Target, a DUF1934 domain-containing protein from Bacillota: MQQQVMISIRGEQEYEGTEKDVTEFVTEGTLTSTDYGYALEYDESALTGMEGTHTAFEIHPNSVSLVRTGRFHSQMIFERDKKHCSLYETPYGTMTLDIVTRTLRADLDETGGELEIRYAIEIEHQITGTSRFFIQVRQNTAAEAEKQNVKNGKGW

Starting design, a 74-residue minibinder: MSDDRYYRLILLIGGKVLVVVAVRPPDEEISDEEIEREAERFARARGYRLVDVYVIPRPDFLILIIRLVPEREQ

Predicted complex (target, then binder):
């Protein structure tokens, strides 16, 4: 079951030697109920510097997968109360990349809600910085639908 | 190809700063300044500005953590 939603995304990051960076944006996307949780999807825009990229969150009770495709490709797996360890083979050797999830709060139902992820990325067991996603999802309501039916609903 | 020298993994943190993880062959004579110049050329060729490069040396290769920002937004 898929719903059209408005998605508010706040991204925060801190890395050594710099001030805290904050990015905020709002976009349209989809929220889909799945057998295992929810899928939240949207297209990135020039506002995030990732235009041409599609972003998909798969949200489960104790984990979230973030997949980006198109112009940029990445996959990140956030596991509640765990370090997600990955080995990457390169032409010159193997390196480790781990995601340390410090907070994972998913308060969603089929009409929307909130998702919060605080994490750090470790490369060869060295922390490279910390980040936070705070995402609010809102379904178009009857009040919003009434206003948008005048605009979106084929000419009221 | 010239890109065989780097394994690139893009980690998008916060949506404003791109983190690229690259590896390069062993080169015991390459200086930190030369690495920074290479990373800056990499960034500019792709429309980004270099924020910094952090180097993690390993016995058989170097790991570069390259942070970039978009050069200009239109």
């Amino acid at each position: 079951m898929q719903q059209q939603v408005m998605i508010s995304i706040r991204g925060e990051q801190e890395y050594e030697g710099t001030e805290k960076d904050v990015t905020e944006f709002v976009t349209e996307g989809t929220l889909t109920s799945t057998d295992y949780g929810y899928a939240l999807e949207y297209d990135e825009s020039a506002l995030t510097g990732m235009e041409g990229t599609h972003t998909a969150f798969e949200i489960h009770p104790n984990s979230v997968s973030l997949v980006r495709t198109g112009r940029f490709h990445s996959q990140m797996i956030f596991e509640r109360d765990k370090k997600h360890c990955s080995l990457y083979e390169t032409p010159y050797g193997t390196m480790t990349l781990d995601i340390v999830t410090r907070t994972l709060r998913a308060d969603l139902d089929e009409t929307g809600g909130e998702l919060e992820i605080r994490y750090a990325i470790e490369i060869e067991h060295q922390i490279t910085g910390t980040s936070r996603f705070f995402i609010q999802v809102r379904q178009n309501t009857a009040a919003e639908a009434e206003k948008q039916n005048v605009k979106n609903g084929k000419g009221w | 190809m010239s890109d065989d020298r780097y394994y690139r993994l893009i980690l998008l943190i916060g949506g404003k700063v791109l983190v690229v993880v690259a590896v390069r062959p062993p080169d015991e004579e390459i200086s930190d300044e030369e690495i920074e110049r290479e990373a800056e050329r990499f960034a500019r060729a792709r429309g980004y500005r270099l924020v910094d490069v952090y180097v993690i040396p390993r016995p058989d290769f170097l790991i570069l953590i390259i942070r970039l920002v978009p050069e200009r937004e239109q």

The site lies mainly on the target's strands and adjoining loops. It offers nonpolar surface at Tyr88, Tyr92, Met95 and Ile123, alongside charged residues such as Asp21, Arg68 and Glu124, and the binder meets it chiefly with four strands. All structures and binding outcomes described here are computational predictions, and none has been measured.

## Variant 1: position 23

Changing valine 23 to glycine is expected to give a weaker binder. In the parent sequence, the best design so far, this second-strand valine rests against target Thr90 and Tyr92. The variant cannot be placed reliably on the target, perhaps because glycine removes that packing and loosens the strand.

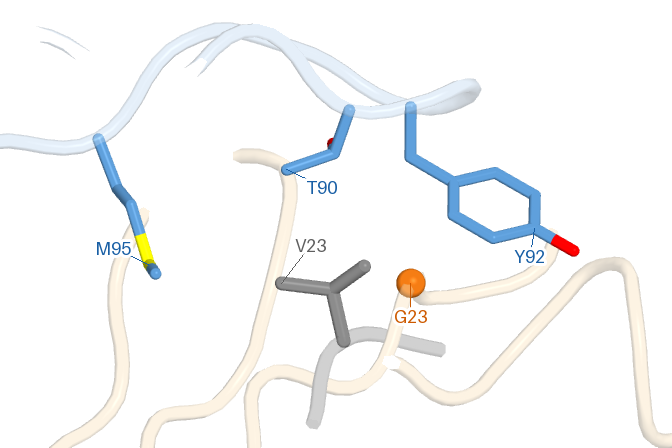
Valine 23 to glycine, overlaid on the earlier pose near target Thr90, Tyr92 and Met95, with the old side chain gray, the new residue orange and target residues blue. These views use one predicted model apiece and draw its polar contacts as dashes; only those that persist from model to model count as bonds in the text.

## Variant 2: positions 6 and 63

With tyrosine 6 to arginine and isoleucine 63 to glutamine, the variant is expected to be a much weaker binder. No dependable pose emerges. The binder's loop residue Tyr6 only grazes target Tyr92, whereas its fourth-strand Ile63 lies against target Met95 and Glu124. A polar amide may suit the methionine poorly, but the edits are not separated.

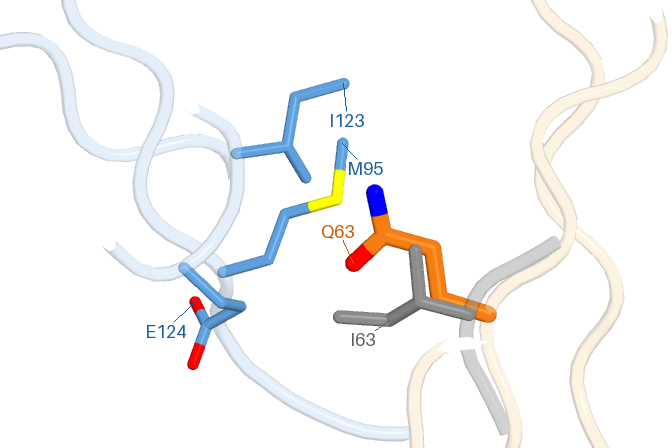
Isoleucine 63 to glutamine, overlaid on the earlier pose near target Met95, Ile123 and Glu124.

## Variant 3: positions 24 and 52

Arginine 24 to glycine and aspartate 52 to serine together give what is expected to be a stronger binder. Loop position 24 skims target Tyr92 before and after, while third-strand position 52 gains only a faint touch on target Thr18. Elsewhere, binder Val17 moves from target Tyr15 to Asp21, and binder Pro70 reaches target Gly49. These contacts do not clearly explain the gain. Both edits enter the parent sequence.

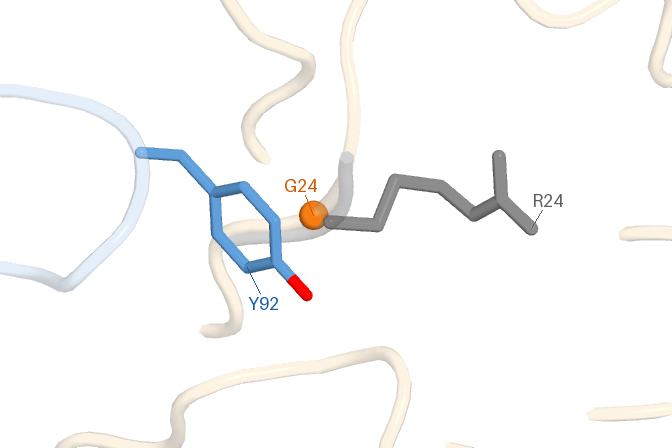
Arginine 24 to glycine, beside target Tyr92.

## Variant 4: positions 17 and 52

A weaker binder is expected from valine 17 to threonine with serine 52 to valine. On the binder's second strand, Thr17 exchanges packing on target Gln13 and Asp21 for a hydrogen bond to Asp21, and Val52 finds no lasting partner. Binder Ile13 also leaves target Tyr119. The new bond may not repay the lost packing, and neither edit is kept.

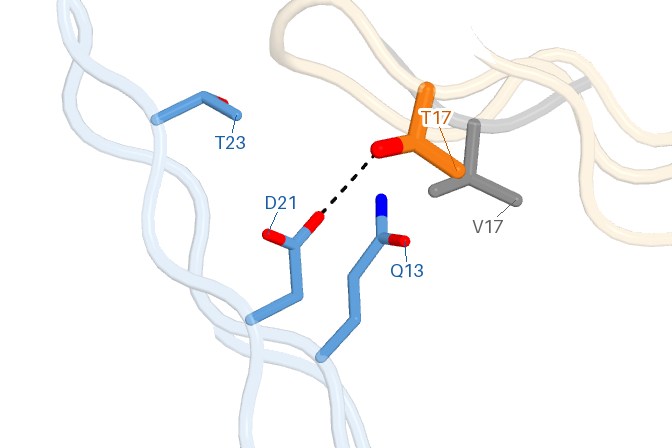
Valine 17 to threonine, with target Gln13, Asp21 and Thr23.

## Variant 5: positions 8, 13 and 61

The combination of arginine 8 to isoleucine, isoleucine 13 to proline and phenylalanine 61 to tryptophan is expected to be a stronger binder. The pose shifts. On the first strand, Ile8 packs against target Tyr88 and Met95, where arginine had no stable contact. Position 13 gives up target Gln13, Tyr119 and Ile121, including a backbone hydrogen bond to Tyr119, and settles as proline against Gly11, Ser131 and Phe133.

On the fourth strand, Trp61 keeps target Tyr92 and Gly93, adds Thr94, and hydrogen-bonds to the Tyr92 backbone, which phenylalanine's ring cannot do. Any of these changes could contribute, and all three edits are carried forward.

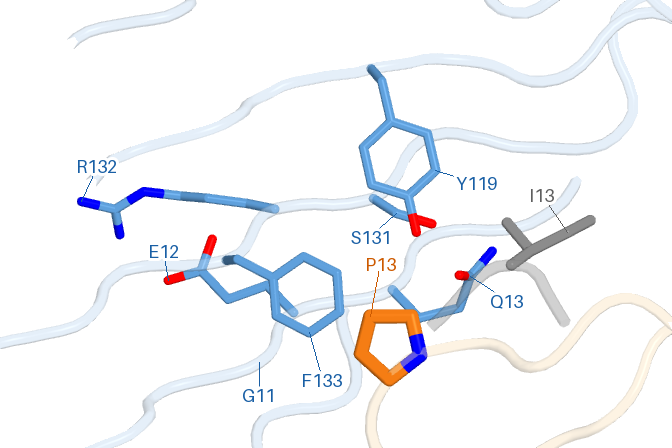
Isoleucine 13 to proline, with the old binder overlaid on the new pose near target Gly11, Gln13, Tyr119, Ser131 and Phe133.

## Variant 6: position 18

Leucine 18 to lysine is expected to make a much weaker binder. The second-strand leucine sits against target Thr128, and with lysine the complex has no convincing arrangement. A plausible cause is the cost of putting a charge in a partly covered spot. Leucine stays.

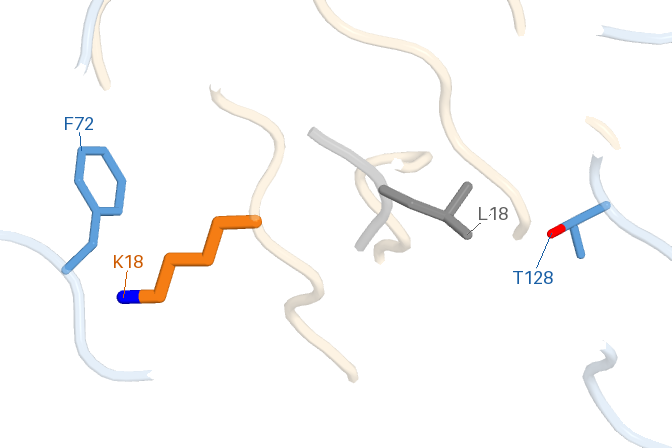
Leucine 18 to lysine, overlaid on the earlier pose near target Phe72 and Thr128.

## Variant 7: position 63

The variant carrying isoleucine 63 to phenylalanine is expected to be a weaker binder. The ring meets the same target residues, Met95 and Glu124, but binder Pro25 loses target Tyr92 and binder Trp61 loses target Thr94. Despite a new backbone hydrogen bond from binder Gly24 to target Tyr92, the extra bulk may disturb neighbouring packing. The edit is dropped.

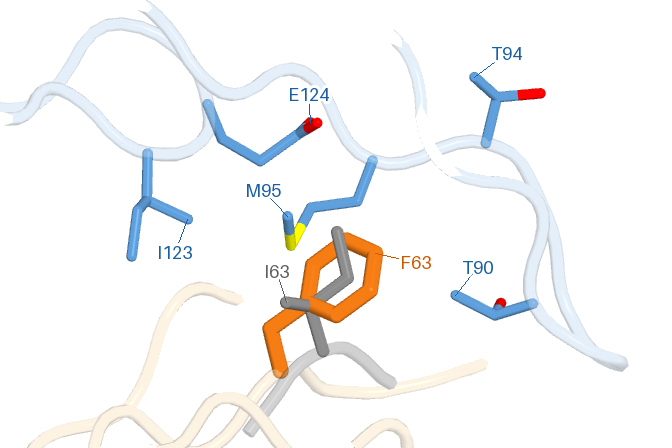
Isoleucine 63 to phenylalanine, with target Thr94, Met95, Ile123 and Glu124.

## Variant 8: positions 11 and 12

Pairing leucine 11 to lysine with leucine 12 to isoleucine is expected to yield a weaker binder. On the first strand, Leu11 lies against target Met50, Arg68 and Phe72. Lysine loses Phe72 and forms a salt bridge with target Glu44, but brings its positive charge close to Arg68, which may offset the benefit. Position 12 contacts target Gln13 in either form. The parent sequence stands.

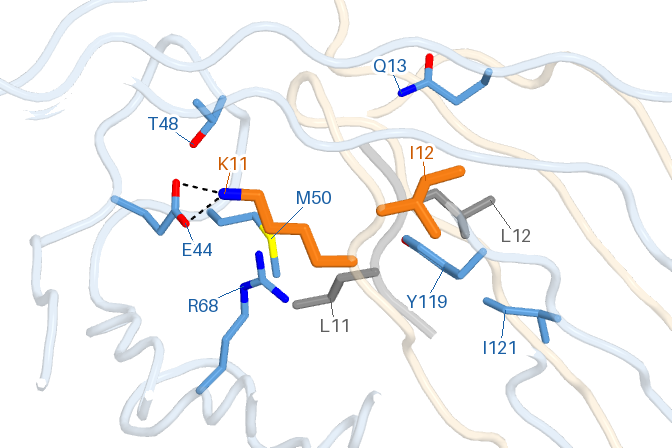
Leucine 11 to lysine and leucine 12 to isoleucine, with target Gln13, Glu44, Met50 and Arg68.

## Variant 9: position 22

Alanine 22 to valine is expected to leave binding about unchanged. Both side chains at this second-strand position rest on target Thr90 and Tyr92, so the added methyl groups appear tolerated without reaching a new partner. Alanine is retained.

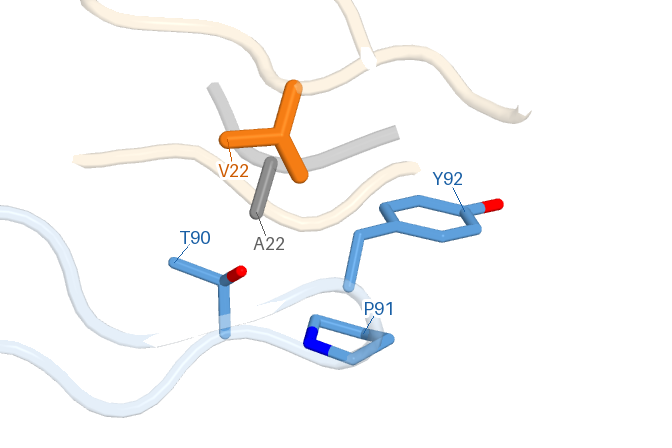
Alanine 22 to valine, with target Thr90, Pro91 and Tyr92.

## Variant 10: position 22

With alanine 22 to glycine, a weaker binder is expected. Glycine loses target Thr90 and scarcely reaches Tyr92. Given the result with valine, a methyl group seems sufficient for this contact, while removing it probably costs both packing and strand rigidity. The edit is not kept.

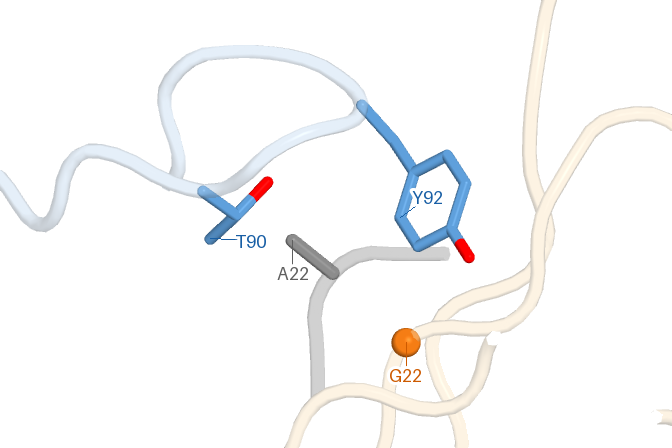
Alanine 22 to glycine, with target Thr90 and Tyr92.

## Variant 11: positions 22 and 67

Alanine 22 to phenylalanine plus arginine 67 to leucine is expected to produce a much weaker binder. Phe22 adds target Met95 to its contacts, but binder Val20 loses target Ile123 and binder Pro25 loses target Tyr92. On the fourth strand, Leu67 keeps target Tyr15 but cannot make arginine's hydrogen bond to the target Thr128 backbone. Crowding, the missing bond or both could be responsible, and both edits are set aside.

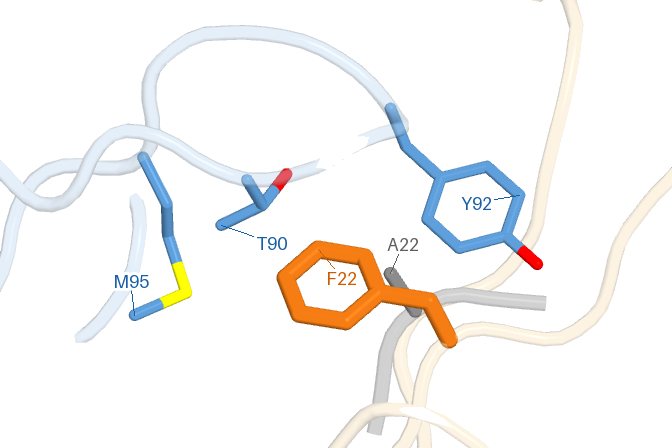
Alanine 22 to phenylalanine, with the old binder overlaid on the new pose near target Thr90, Tyr92 and Met95.

## Variant 12: positions 15 and 20

Glycine 15 to alanine and valine 20 to serine, both on the second strand, are together expected to give a weaker binder. Ala15 picks up target Gln13, but the small, polar Ser20 lacks valine's packing on target Met95 and Ile123. The pose shifts, adding backbone hydrogen bonds to target Arg68 and Tyr92 while binder Ile10 leaves target Ile121. Lost nonpolar contact is a likely contributor, and neither edit is adopted.

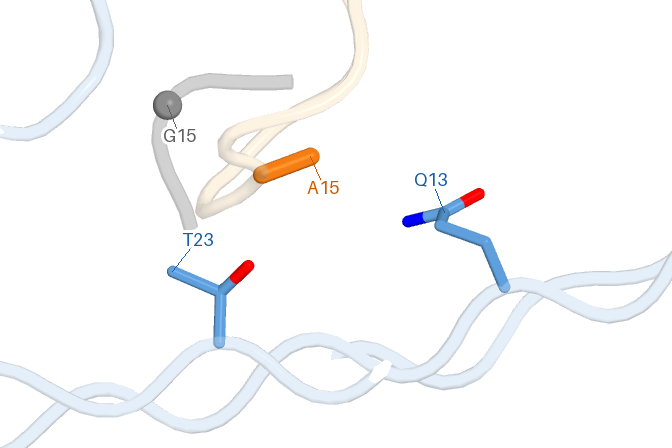
Glycine 15 to alanine, with the old binder overlaid on the new pose near target Gln13 and Thr23.

## Variant 13: position 6

Tyrosine 6 to tryptophan is expected to make a stronger binder. The loop tyrosine packs only on target Pro91, whereas tryptophan spreads over Tyr88, Thr90, Pro91 and Met95 and hydrogen-bonds to the backbone of target Glu89. Binder Ile8 gives up target Met95, but the broad indole ring and its NH donor appear to more than compensate. This variant becomes the parent sequence.

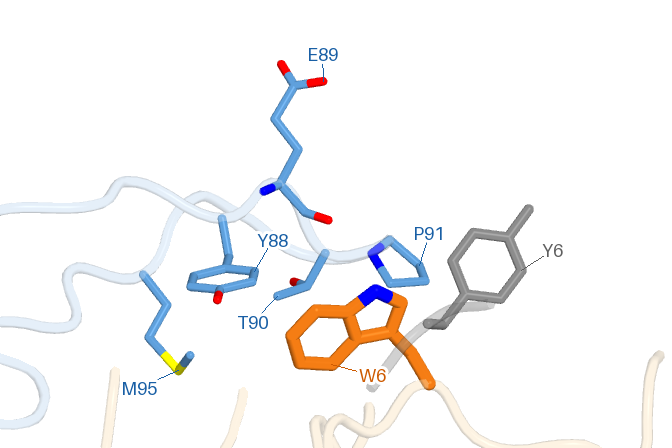
Tyrosine 6 to tryptophan, with target Tyr88, Glu89, Thr90, Pro91 and Met95.

## Variant 14: positions 13 and 63

Proline 13 to glycine with isoleucine 63 to alanine is expected to be a weaker binder. Gly13 only brushes target Arg68 and Phe133, losing proline's fit against Gly11, Ser131 and Phe133. Ala63 no longer holds target Met95 or Glu124, and binder Trp61 loses target Thr90, Gly93 and Thr94. Both edits remove packing surface, so either may account for the decline. Neither is retained.

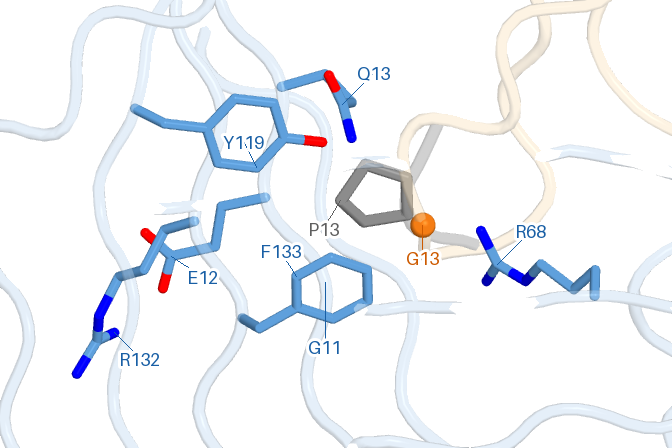
Proline 13 to glycine, with target Gly11, Arg68 and Phe133.

## Variant 15: positions 14 and 16

After glycine 14 to alanine and lysine 16 to glutamate, the variant is expected to be a comparable binder. In the loop, Ala14 gains packing on target Phe133. On the second strand, Glu16 forfeits lysine's salt bridge with target Asp21 but hydrogen-bonds to target Gln13. With nearby contacts also rearranging, gains and losses may cancel. The parent sequence is unchanged.

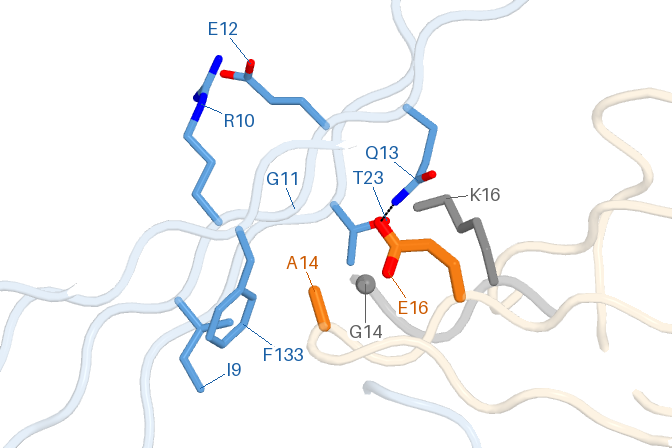
Lysine 16 to glutamate and glycine 14 to alanine, with target Gly11, Gln13, Thr23 and Phe133.

## Variant 16: positions 54 and 65

A stronger binder is expected from tyrosine 54 to glutamine with isoleucine 65 to valine. On the third strand, Gln54 replaces tyrosine's hydrogen bond to target Gln126 with one to the target Ile127 backbone, and packs on Thr128. Fourth-strand Val65 keeps target Thr128 but loses Ile123. Binder Ile56 and Arg58 gain packing on target Glu124, suggesting that the smaller side chains let this edge settle closer. Both edits are carried forward, their separate effects unknown.

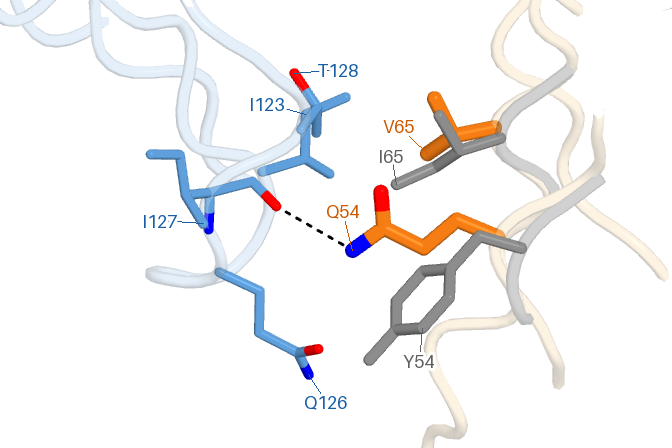
Tyrosine 54 to glutamine and isoleucine 65 to valine, with target Ile123, Gln126, Ile127 and Thr128.

## Variant 17: positions 18 and 67

Leucine 18 to isoleucine with arginine 67 to asparagine is expected to give a weaker binder. Leu18 packs on target Tyr15 in the parent sequence, while isoleucine only grazes target Ile121. Asn67 keeps target Tyr15 but loses the hydrogen bond to the Thr128 backbone, probably for lack of reach. Binder Gln54 also loses its bond to target Ile127. Either edit could be the cause, and both are dropped.

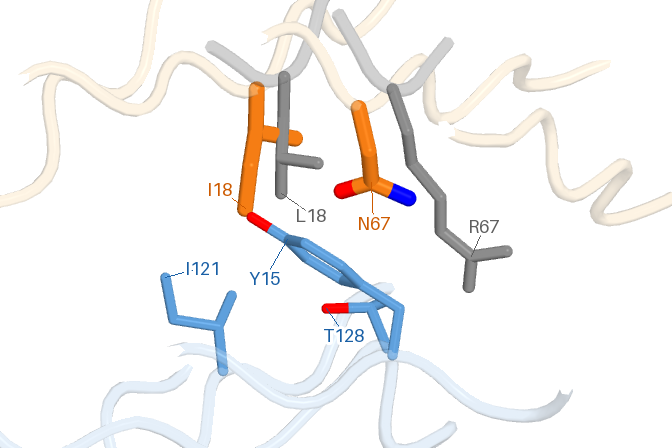
Arginine 67 to asparagine and leucine 18 to isoleucine, with target Tyr15, Ile121 and Thr128.

## Variant 18: position 23

Valine 23 to glycine, now made in the later parent sequence, is expected to yield a weaker binder. Both residues make only marginal contact with target Tyr92, so direct packing does not explain the result. Binder Ile10 loses target Ile121, binder Val51 loses target Tyr15, and binder Trp61 loses its hydrogen bond to target Tyr92. These scattered losses suggest that valine supports the binder's sheet, and it is retained.

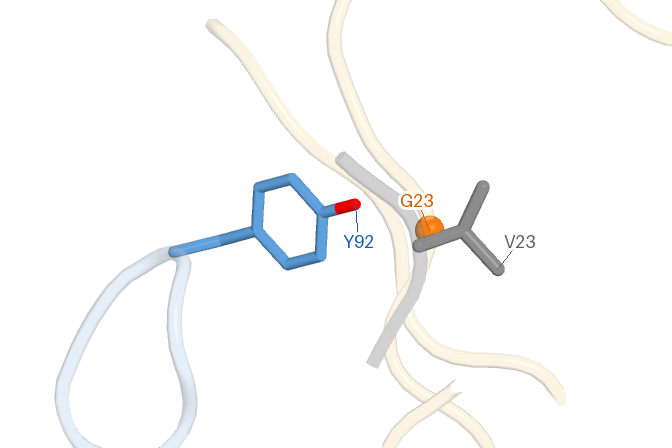
Valine 23 to glycine, beside target Tyr92.

## Final design and target preferences

The best design overall is variant 16, which also carries the edits of variants 3, 5 and 13. Its interface is confidently modelled, and it is expected to be a much stronger binder than the starting design.

Final sequence: MSDDRWYILILLPGGKVLVVVAVGPPDEEISDEEIEREAERFARARGYRLVSVQVIPRPDWLILVIRLVPEREQ

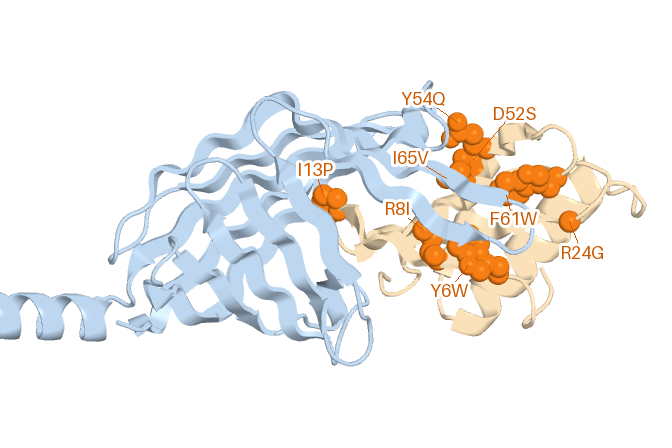
The whole final complex, with the target pale blue, the binder pale orange and side chains that differ from the start as orange spheres.

The predictions favor nonpolar coverage of the target surface from Tyr88 to Met95 and around Ile123. Tryptophan at binder position 6 has the clearest individual support, combining broad packing with a backbone hydrogen bond. Binder Trp61 makes similar contacts, although it arrived together with Ile8 and Pro13. Between these large rings, moderate sizes are preferred: valine at 20, alanine or valine at 22, and isoleucine at 63.

Elsewhere, the modelled interface uses binder Leu11 against target Met50 and Phe72, Pro13 against target Phe133, and Leu18 against target Tyr15. Binder Gln54 and Arg67 supply hydrogen bonds to the target backbone at Ile127 and Thr128, and binder Arg58 pairs with target Glu124, though none of these polar residues is tested alone.

The predictions disfavor glycine at binder positions 22 and 23, lysine at 18 and phenylalanine at 63. On the less direct evidence of paired edits, they also argue against a positive charge beside target Arg68, serine at binder position 20, a bulky ring at 22, and shortening binder Ile63 or Arg67.